# A minibinder at an aromatic patch of acetyl-CoA acetyltransferase

A lone tryptophan, in the company of several phenylalanines, marks this site on the acetyl-CoA acetyltransferase of Corynebacterium. Around these aromatic side chains, strands and loops offer histidines, charged groups and exposed backbone. The binder is a helical miniprotein of 63 residues. Binding has not been measured: every structure and outcome here comes from a model that predicts structures.

Target sequence: MNTSTITRTHTTHTTFTSTLGTTTQPTHSPQPCTRSEESDPFFERFGQQLPRGLREEAQGMSWQEFIGTYGRIDTHHIRHLSQEKIGLGTFRFEADIDGTHREIVATGPINACTNLLSDMGRRIEILNFHQYRVFEGTVTFIRATNNRETCWAVGFGPSQELSAASVMSAASCRLYG

Starting binder sequence: SNEAKKEFYSVTIENMDSAGALFDALSLARKAKRDGNEEIYRFAIEQAEEYARRVAEERRRRQ

This is the structural model for those sequences.
Amino acid sequence: MNTSTITRTHTTHTTFTSTLGTTTQPTHSPQPCTRSEESDPFFERFGQQLPRGLREEAQGMSWQEFIGTYGRIDTHHIRHLSQEKIGLGTFRFEADIDGTHREIVATGPINACTNLLSDMGRRIEILNFHQYRVFEGTVTFIRATNNRETCWAVGFGPSQELSAASVMSAASCRLYG
Amino acid sequence: SNEAKKEFYSVTIENMDSAGALFDALSLARKAKRDGNEEIYRFAIEQAEEYARRVAEERRRRQ
């Protein structure tokens, strides 16, 4: 086999040692653009970076501004979302929305929430979905549209189901008021 | 950190009614006890006491 030993040698002026050590490198290295990673308040607080599109939109917001913009729920609040398996990949979901008990058959929590809201005249299409475990809870970020407007929303809950209900409720409010 | 955990808990229950928040506080207390996290355990118990009081107050208003 080829026995190649590539030795990083220091180059010295002296003719005694013509090879030595690592030479200083050229000035051709790329210059990193300074980024404002510190302006991501979610990462600083919880160690989870916001999704890129949301991070760019939310740059410079205080935590209170962030929550009030993306997580605010004024109406059609989906609460107590729960599920019971009734078939392969099929669940019966129950929820309370603005004090009214509702049920629906769906394949998952987001599907259930979109169907519940659609039945109330608030059709929402999910464009991006990000869900993470943070400590003892779950955060969900979605980008959603009703084909007139598009928005991001954030939701929180102790479980995937409750976090999904939170984010869908917030998106509903952002898209429909 | 324990401060971040408390802050995240606070946002997770903000959209829950008092009975739901009570249940979640008790679940947090059980987890903290299993983990040996005394600070979070005490916080969770304090939260559970607050939400239990609110549940009782809400029932009185409804009579």

At the start, the binder's first helix lays Phe8 and Val11 on the aromatic patch, which includes target Trp63, Phe46 and Phe156. The following binder loop meets target His80, and the second helix reaches target Glu136. Each candidate is built from the working design, meaning the best so far, and is compared with it.

## The aromatic patch and the binder's loop

Val11Leu makes the binder far more likely to bind, by the model. Valine at this first-helix position rests against target Trp63 and Phe156; leucine keeps both and also reaches Phe46. Its extra carbon probably lets it fill more of the space among the rings, burying more nonpolar surface. Leu11 enters the working design.

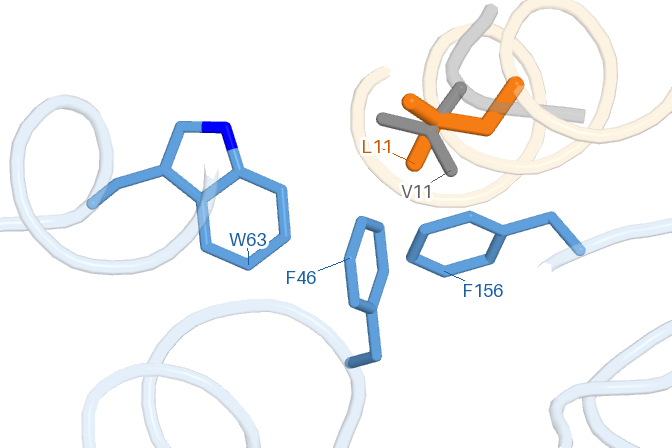
Val11Leu, with the old side chain in gray, the new one in orange, and target Phe46, Trp63 and Phe156 in blue. Throughout, dashed lines are the polar contacts of just the one model drawn; the text goes by what most predictions agree on, which may be fewer bonds.

Asp17Leu gives a candidate that the model finds far less likely to bind. The aspartate, in the binder's loop, lies against target His80. With leucine, the binder cannot be placed reliably, so there are no new contacts to interpret. A small polar residue may be needed to shape this loop, and Asp17 stays.

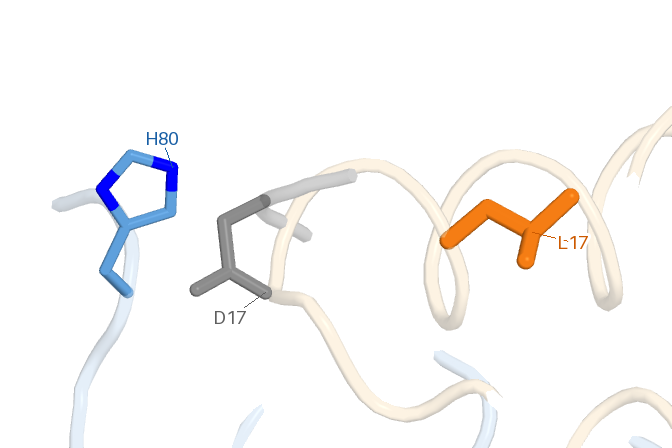
Asp17Leu, laid onto the earlier design's pose, beside target His80.

Lys5Leu leaves the predicted chance of binding about where it was. Both side chains lean from the first helix onto target Phe135, suggesting that lysine's hydrocarbon stem already does what leucine can do. Elsewhere, binder Glu7 gains a hydrogen bond to target Trp63, while binder Leu28 loses touch with target Glu136. The mutation is not kept.

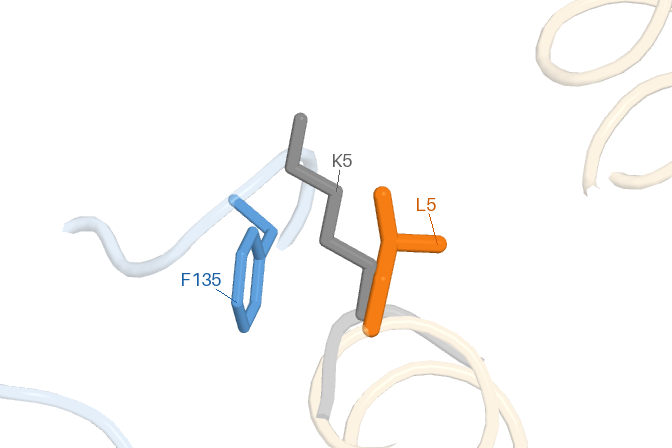
Lys5Leu next to target Phe135.

With Phe8Ile, the binder is about as likely to bind as before, according to the model. The phenylalanine spreads across target Phe46, Val134, Phe135, Gly137, Thr138, Val139 and Phe156, whereas isoleucine reaches only Phe46, Val134 and Phe135. New contacts from binder Ala4 to target Phe46 and from binder Glu7 to target Trp63 may offset the smaller footprint. The working design retains Phe8.

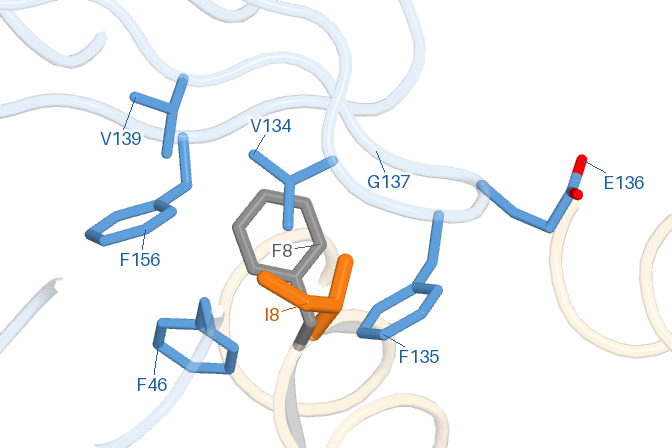
Phe8Ile among target Phe46, Val134, Phe135, Val139 and Phe156.

Lys5Tyr makes no appreciable difference to the modelled likelihood of binding. Tyrosine keeps the contact with target Phe135 and adds packing and a hydrogen bond to Glu136. However, binder Leu28 and Lys31 stop packing against that glutamate, and binder Leu11 leaves target Phe46. This looks like an even exchange, and Lys5 remains.

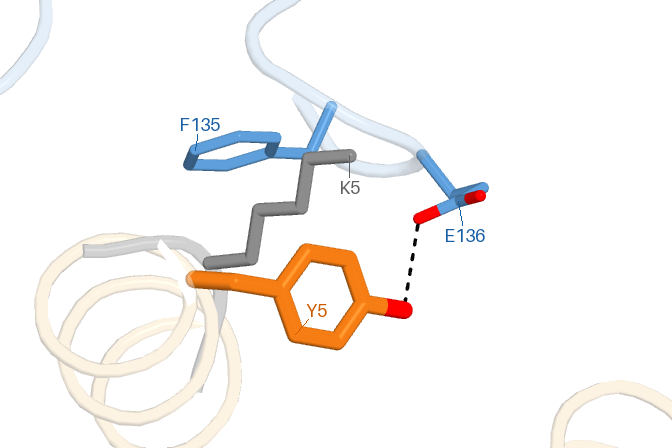
Lys5Tyr with target Phe135 and Glu136.

## Along the first helix toward target Pro158 and Arg79

The model rates Thr12Val far more likely to bind. Both residues sit in the first helix against target Gly157 and Pro158, and they have nearly the same shape, but valine carries a methyl in place of a hydroxyl. That plausibly suits a surface where a buried hydroxyl would give up water without finding a partner.

Other contacts appear too: binder Leu11 reaches target Ile67, binder Asn15 meets target Ser166, and the backbones of binder Asp17 and target Arg79 form a hydrogen bond. Val12 joins Leu11 in the working design.

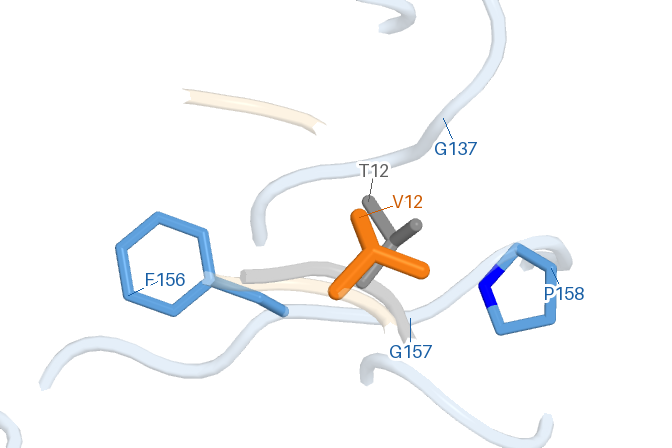
Thr12Val beside target Gly137, Phe156, Gly157 and Pro158.

Asp17Leu, now made alongside Val12, is much less likely to bind in the prediction. The aspartate's link to target Arg79 runs through its backbone, which leucine could in principle supply, yet the model again settles on no dependable arrangement. The side chain may matter indirectly, by setting the loop's conformation. The mutation is dropped.

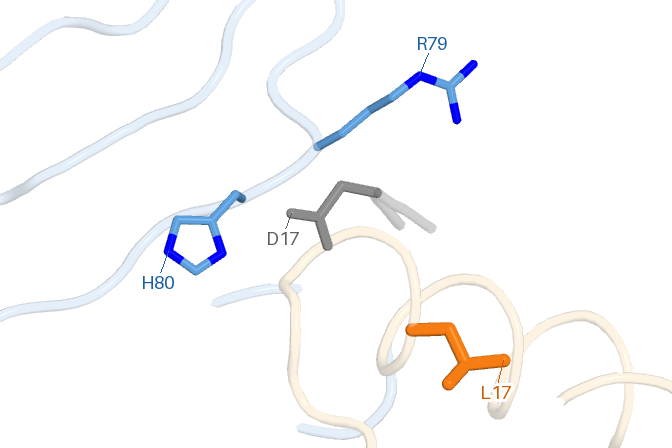
Asp17Leu, superimposed on the earlier design's pose, near target Arg79 and His80.

Glu14Ala lowers the computed likelihood of binding. Near the end of the first helix, Glu14 makes a backbone hydrogen bond to target Arg79, while alanine only grazes His77 and Arg79. Alanine generally favors helices, so a weakened helix is an unlikely cause; the negative charge may instead help hold the arginine nearby. Glu14 is retained.

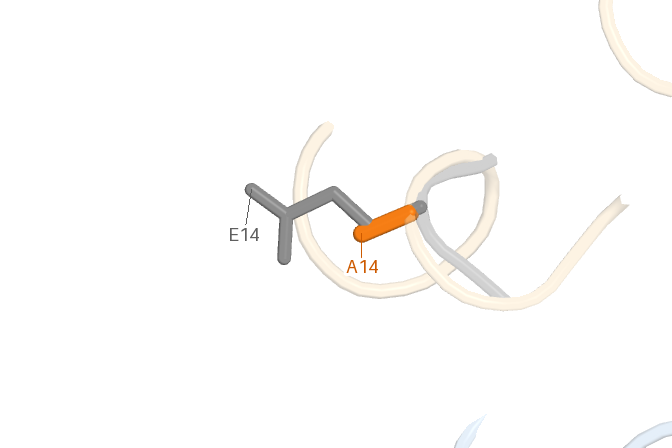
Glu14Ala, with no target residue close enough to be drawn.

Phe8Ile, in the design carrying Val12, is far less likely to bind, by the model. Isoleucine holds target Phe46, Val134 and Phe135 but gives up Gly137, Val139 and Phe156. Binder Leu11 also loses target Ile67, and binder Glu14 and Met16 lose their backbone hydrogen bonds to target Arg79. The same mutation was neutral earlier, so the fit that came with Val12 seems to depend more on this side chain. Phe8 stays.

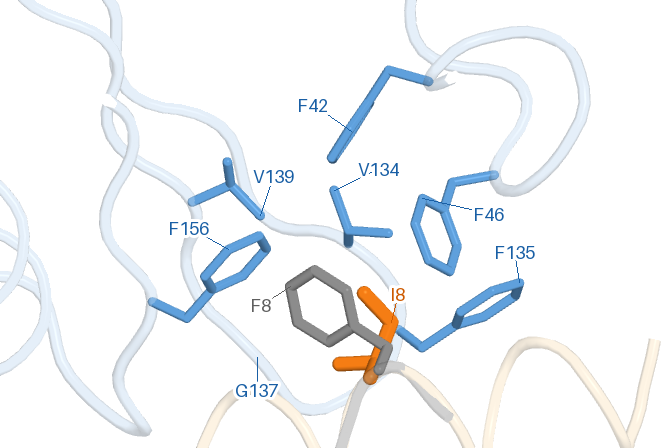
Phe8Ile surrounded by target Phe42, Phe46, Val134, Phe135, Val139 and Phe156.

For Glu14Asn, the predicted chance of binding falls sharply. Asparagine makes no lasting contact with the target, so the bond from this position to Arg79 disappears. Binder Asn15 loses its hydrogen bond to target His77, and binder Asp17 trades its bond to target Arg79 for one to His80. Asparagine lacks the charge, as alanine does, and is also a poorer helix former, which may explain the larger penalty. It is not adopted.

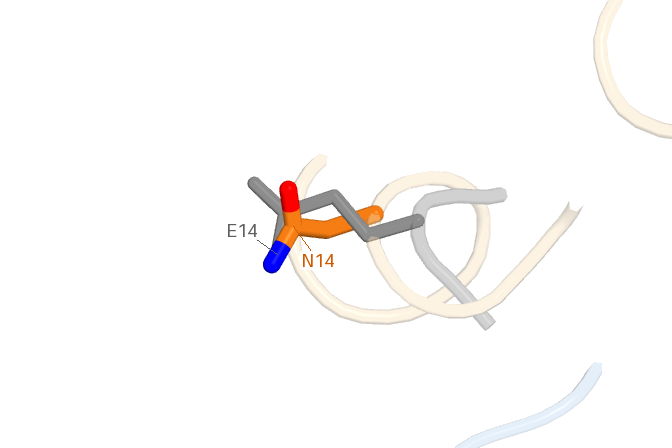
Glu14Asn, shown without target residues because none lies near enough.

Leu11Met leaves the binder much less likely to bind, in the model's estimate. Methionine still touches target Trp63, Ile67 and Phe156 but misses Phe46, as valine did. Farther along, the hydrogen bonds from binder Glu14 and Asp17 to target Arg79 are lost. A flexible, unbranched chain may seat the helix differently despite being similarly hydrophobic. The working design keeps Leu11.

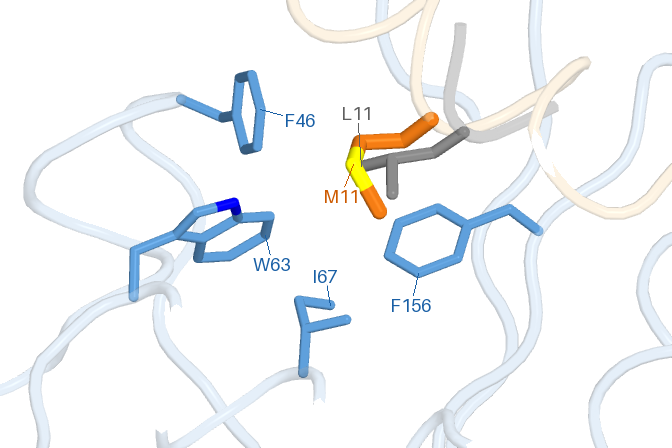
Leu11Met among target Phe46, Trp63, Ile67 and Phe156.

## Around the target's Phe135 and Glu136 loop

Asp24Tyr is more likely to bind, by the model. Aspartate at this second-helix position touches only target Pro158. Tyrosine keeps that contact, lies against Glu136 and hydrogen bonds to its backbone, while binder Tyr9 gains a hydrogen bond to the same glutamate. The ring appears to bridge a gap, and removing a negative charge near Glu136 may also help. Tyr24 is carried forward with Leu11 and Val12.

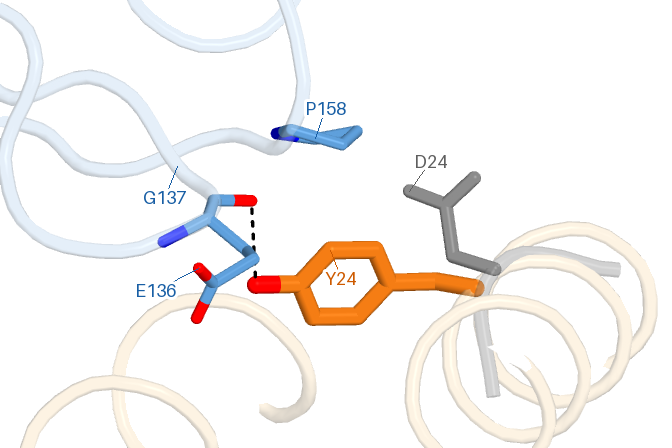
Asp24Tyr with target Glu136, Gly137 and Pro158.

With Lys5Trp, the model judges binding less likely. Tryptophan stays on target Phe135 and adds a hydrogen bond to Glu136, but binder Tyr9 loses its own bond there and binder Tyr24 no longer packs against that residue. The backbone link between binder Asp17 and target Arg79 also goes. The bulky ring may shift its neighbors enough to cost more than it adds, and it is set aside.

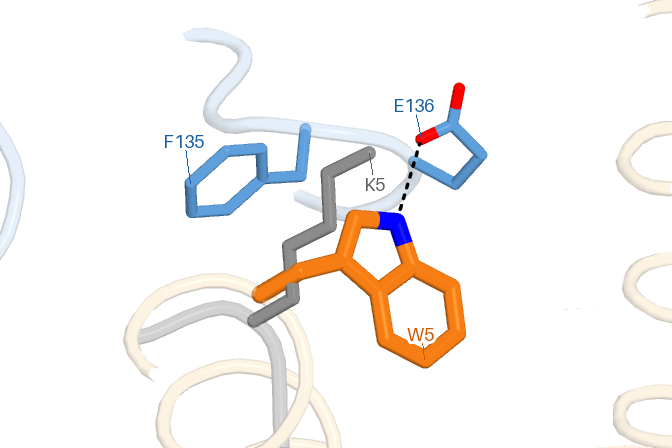
Lys5Trp beside target Phe135 and Glu136.

Tyr24Arg reduces the modelled chance of binding. Arginine might seem a natural partner for target Glu136, but no salt bridge forms, and it touches only Pro158, as the original aspartate did. The tyrosine's packing and hydrogen bond at Glu136 are gone, along with binder Leu28's contact there. A rigid ring tipped with a hydroxyl seems to fit better than either charge, so Tyr24 remains.

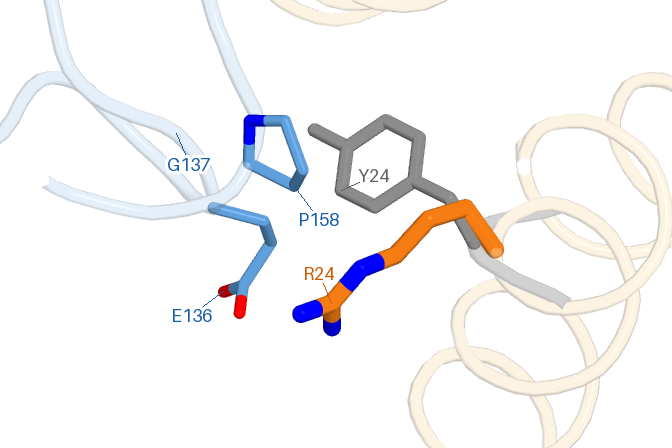
Tyr24Arg near target Glu136, Gly137 and Pro158.

Lys5Gly comes out of the model about as likely to bind as the working design. Without a side chain, this position scarcely reaches target Phe135. Binder Tyr9 now rests on that ring, giving up its hydrogen bond to target Glu136, and perhaps compensates. Neither the lysine nor that bond appears essential, but with no gain the mutation is left behind.

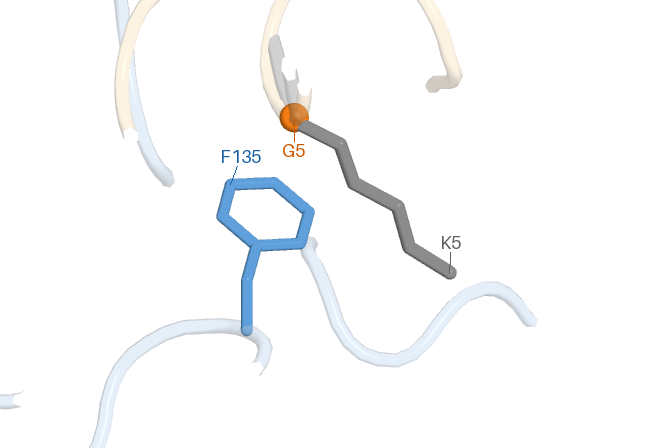
Lys5Gly by target Phe135, with the old binder laid onto the new pose.

Leu28Phe makes binding far less likely in the prediction. Leucine on the second helix lies against target Glu136, whereas phenylalanine meets Phe135 instead. On the binder's first helix, Ala4 loses target Phe135, Glu7 loses target Phe46, and Tyr9 loses its bond to target Glu136. The larger ring may compete with that helix for room at the target's loop. Leu28 is kept.

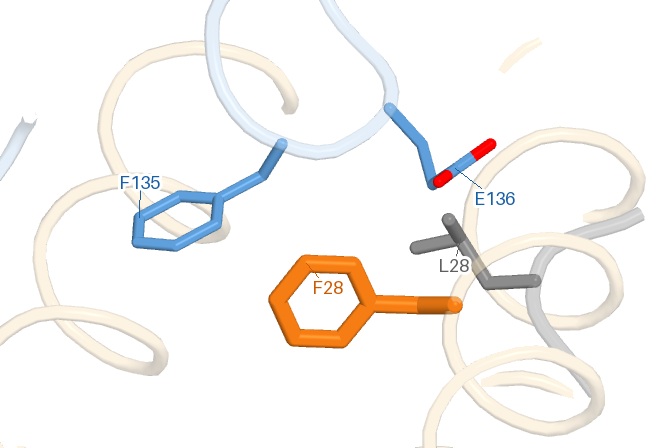
Leu28Phe with target Phe135 and Glu136.

## The rings of target Phe46, Trp63 and Phe156

Leu11Tyr leaves the computed likelihood of binding essentially unchanged. Tyrosine covers the same target residues as leucine, namely Phe46, Trp63, Ile67 and Phe156, and adds a hydrogen bond to Trp63. That bond may only repay the cost of burying a hydroxyl. Leucine and tyrosine both reach Phe46, which the less favored valine and methionine miss. Leu11 stays in place.

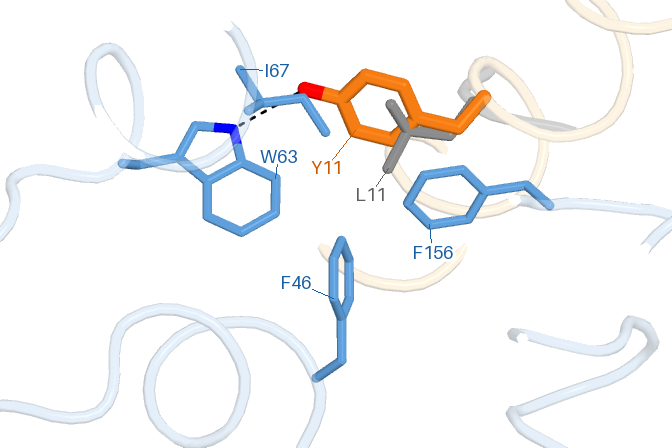
Leu11Tyr among target Phe46, Trp63, Ile67 and Phe156.

Phe8Leu is about equally likely to bind, by the model. Leucine retains target Phe46, Phe135 and Phe156 while releasing Val134, Gly137 and Val139. Binder Ala4 picks up target Phe46 as binder Glu7 and Leu11 leave it, and binder Val12 gains target Phe156. Unlike isoleucine, leucine still reaches Phe156, which may be why it is tolerated with Val12 present. The mutation is not carried forward.

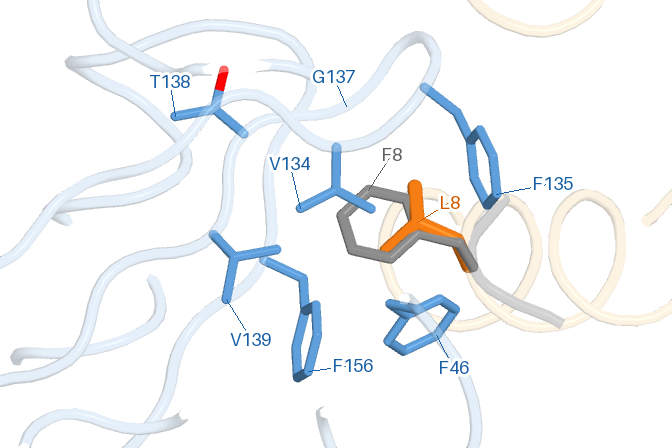
Phe8Leu facing target Phe46, Val134, Phe135, Val139 and Phe156.

## The whole interface

The best design overall is Val11Leu/Thr12Val/Asp24Tyr, which the model finds far more likely to bind than the starting binder and whose interface it predicts with confidence.

Final binder sequence: SNEAKKEFYSLVIENMDSAGALFYALSLARKAKRDGNEEIYRFAIEQAEEYARRVAEERRRRQ

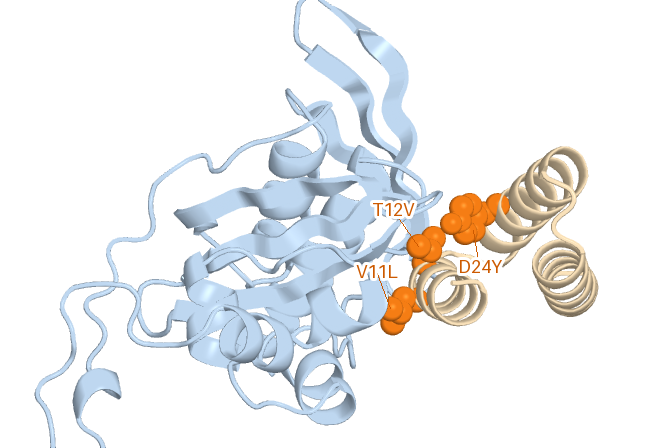
The final complex, with the target in pale blue, the binder in pale orange and the side chains of Val11Leu/Thr12Val/Asp24Tyr as orange spheres.

The predictions favor a well-fitted hydrophobic face on the binder's first helix. Position 8 takes phenylalanine or leucine, both of which reach target Phe156. Position 11 takes leucine or tyrosine against target Trp63 and its neighbors, and position 12 prefers valine to threonine over target Gly157 and Pro158. On the second helix, Tyr24 spans target Pro158 and Glu136, with Leu28 beside the glutamate. At the polar edge, binder Glu14 and Asp17 are worth preserving, even though their hydrogen bonds to target Arg79 involve backbone.

Binder position 5 is permissive: leucine, tyrosine and glycine change little, although tryptophan is disfavored. The predictions also argue against valine or methionine at 11, alanine or asparagine at 14, leucine at 17, aspartate or arginine at 24, phenylalanine at 28, and isoleucine at 8 once Val12 is present. They favor side chains that fill the aromatic patch while leaving the contacts around target Arg79 undisturbed.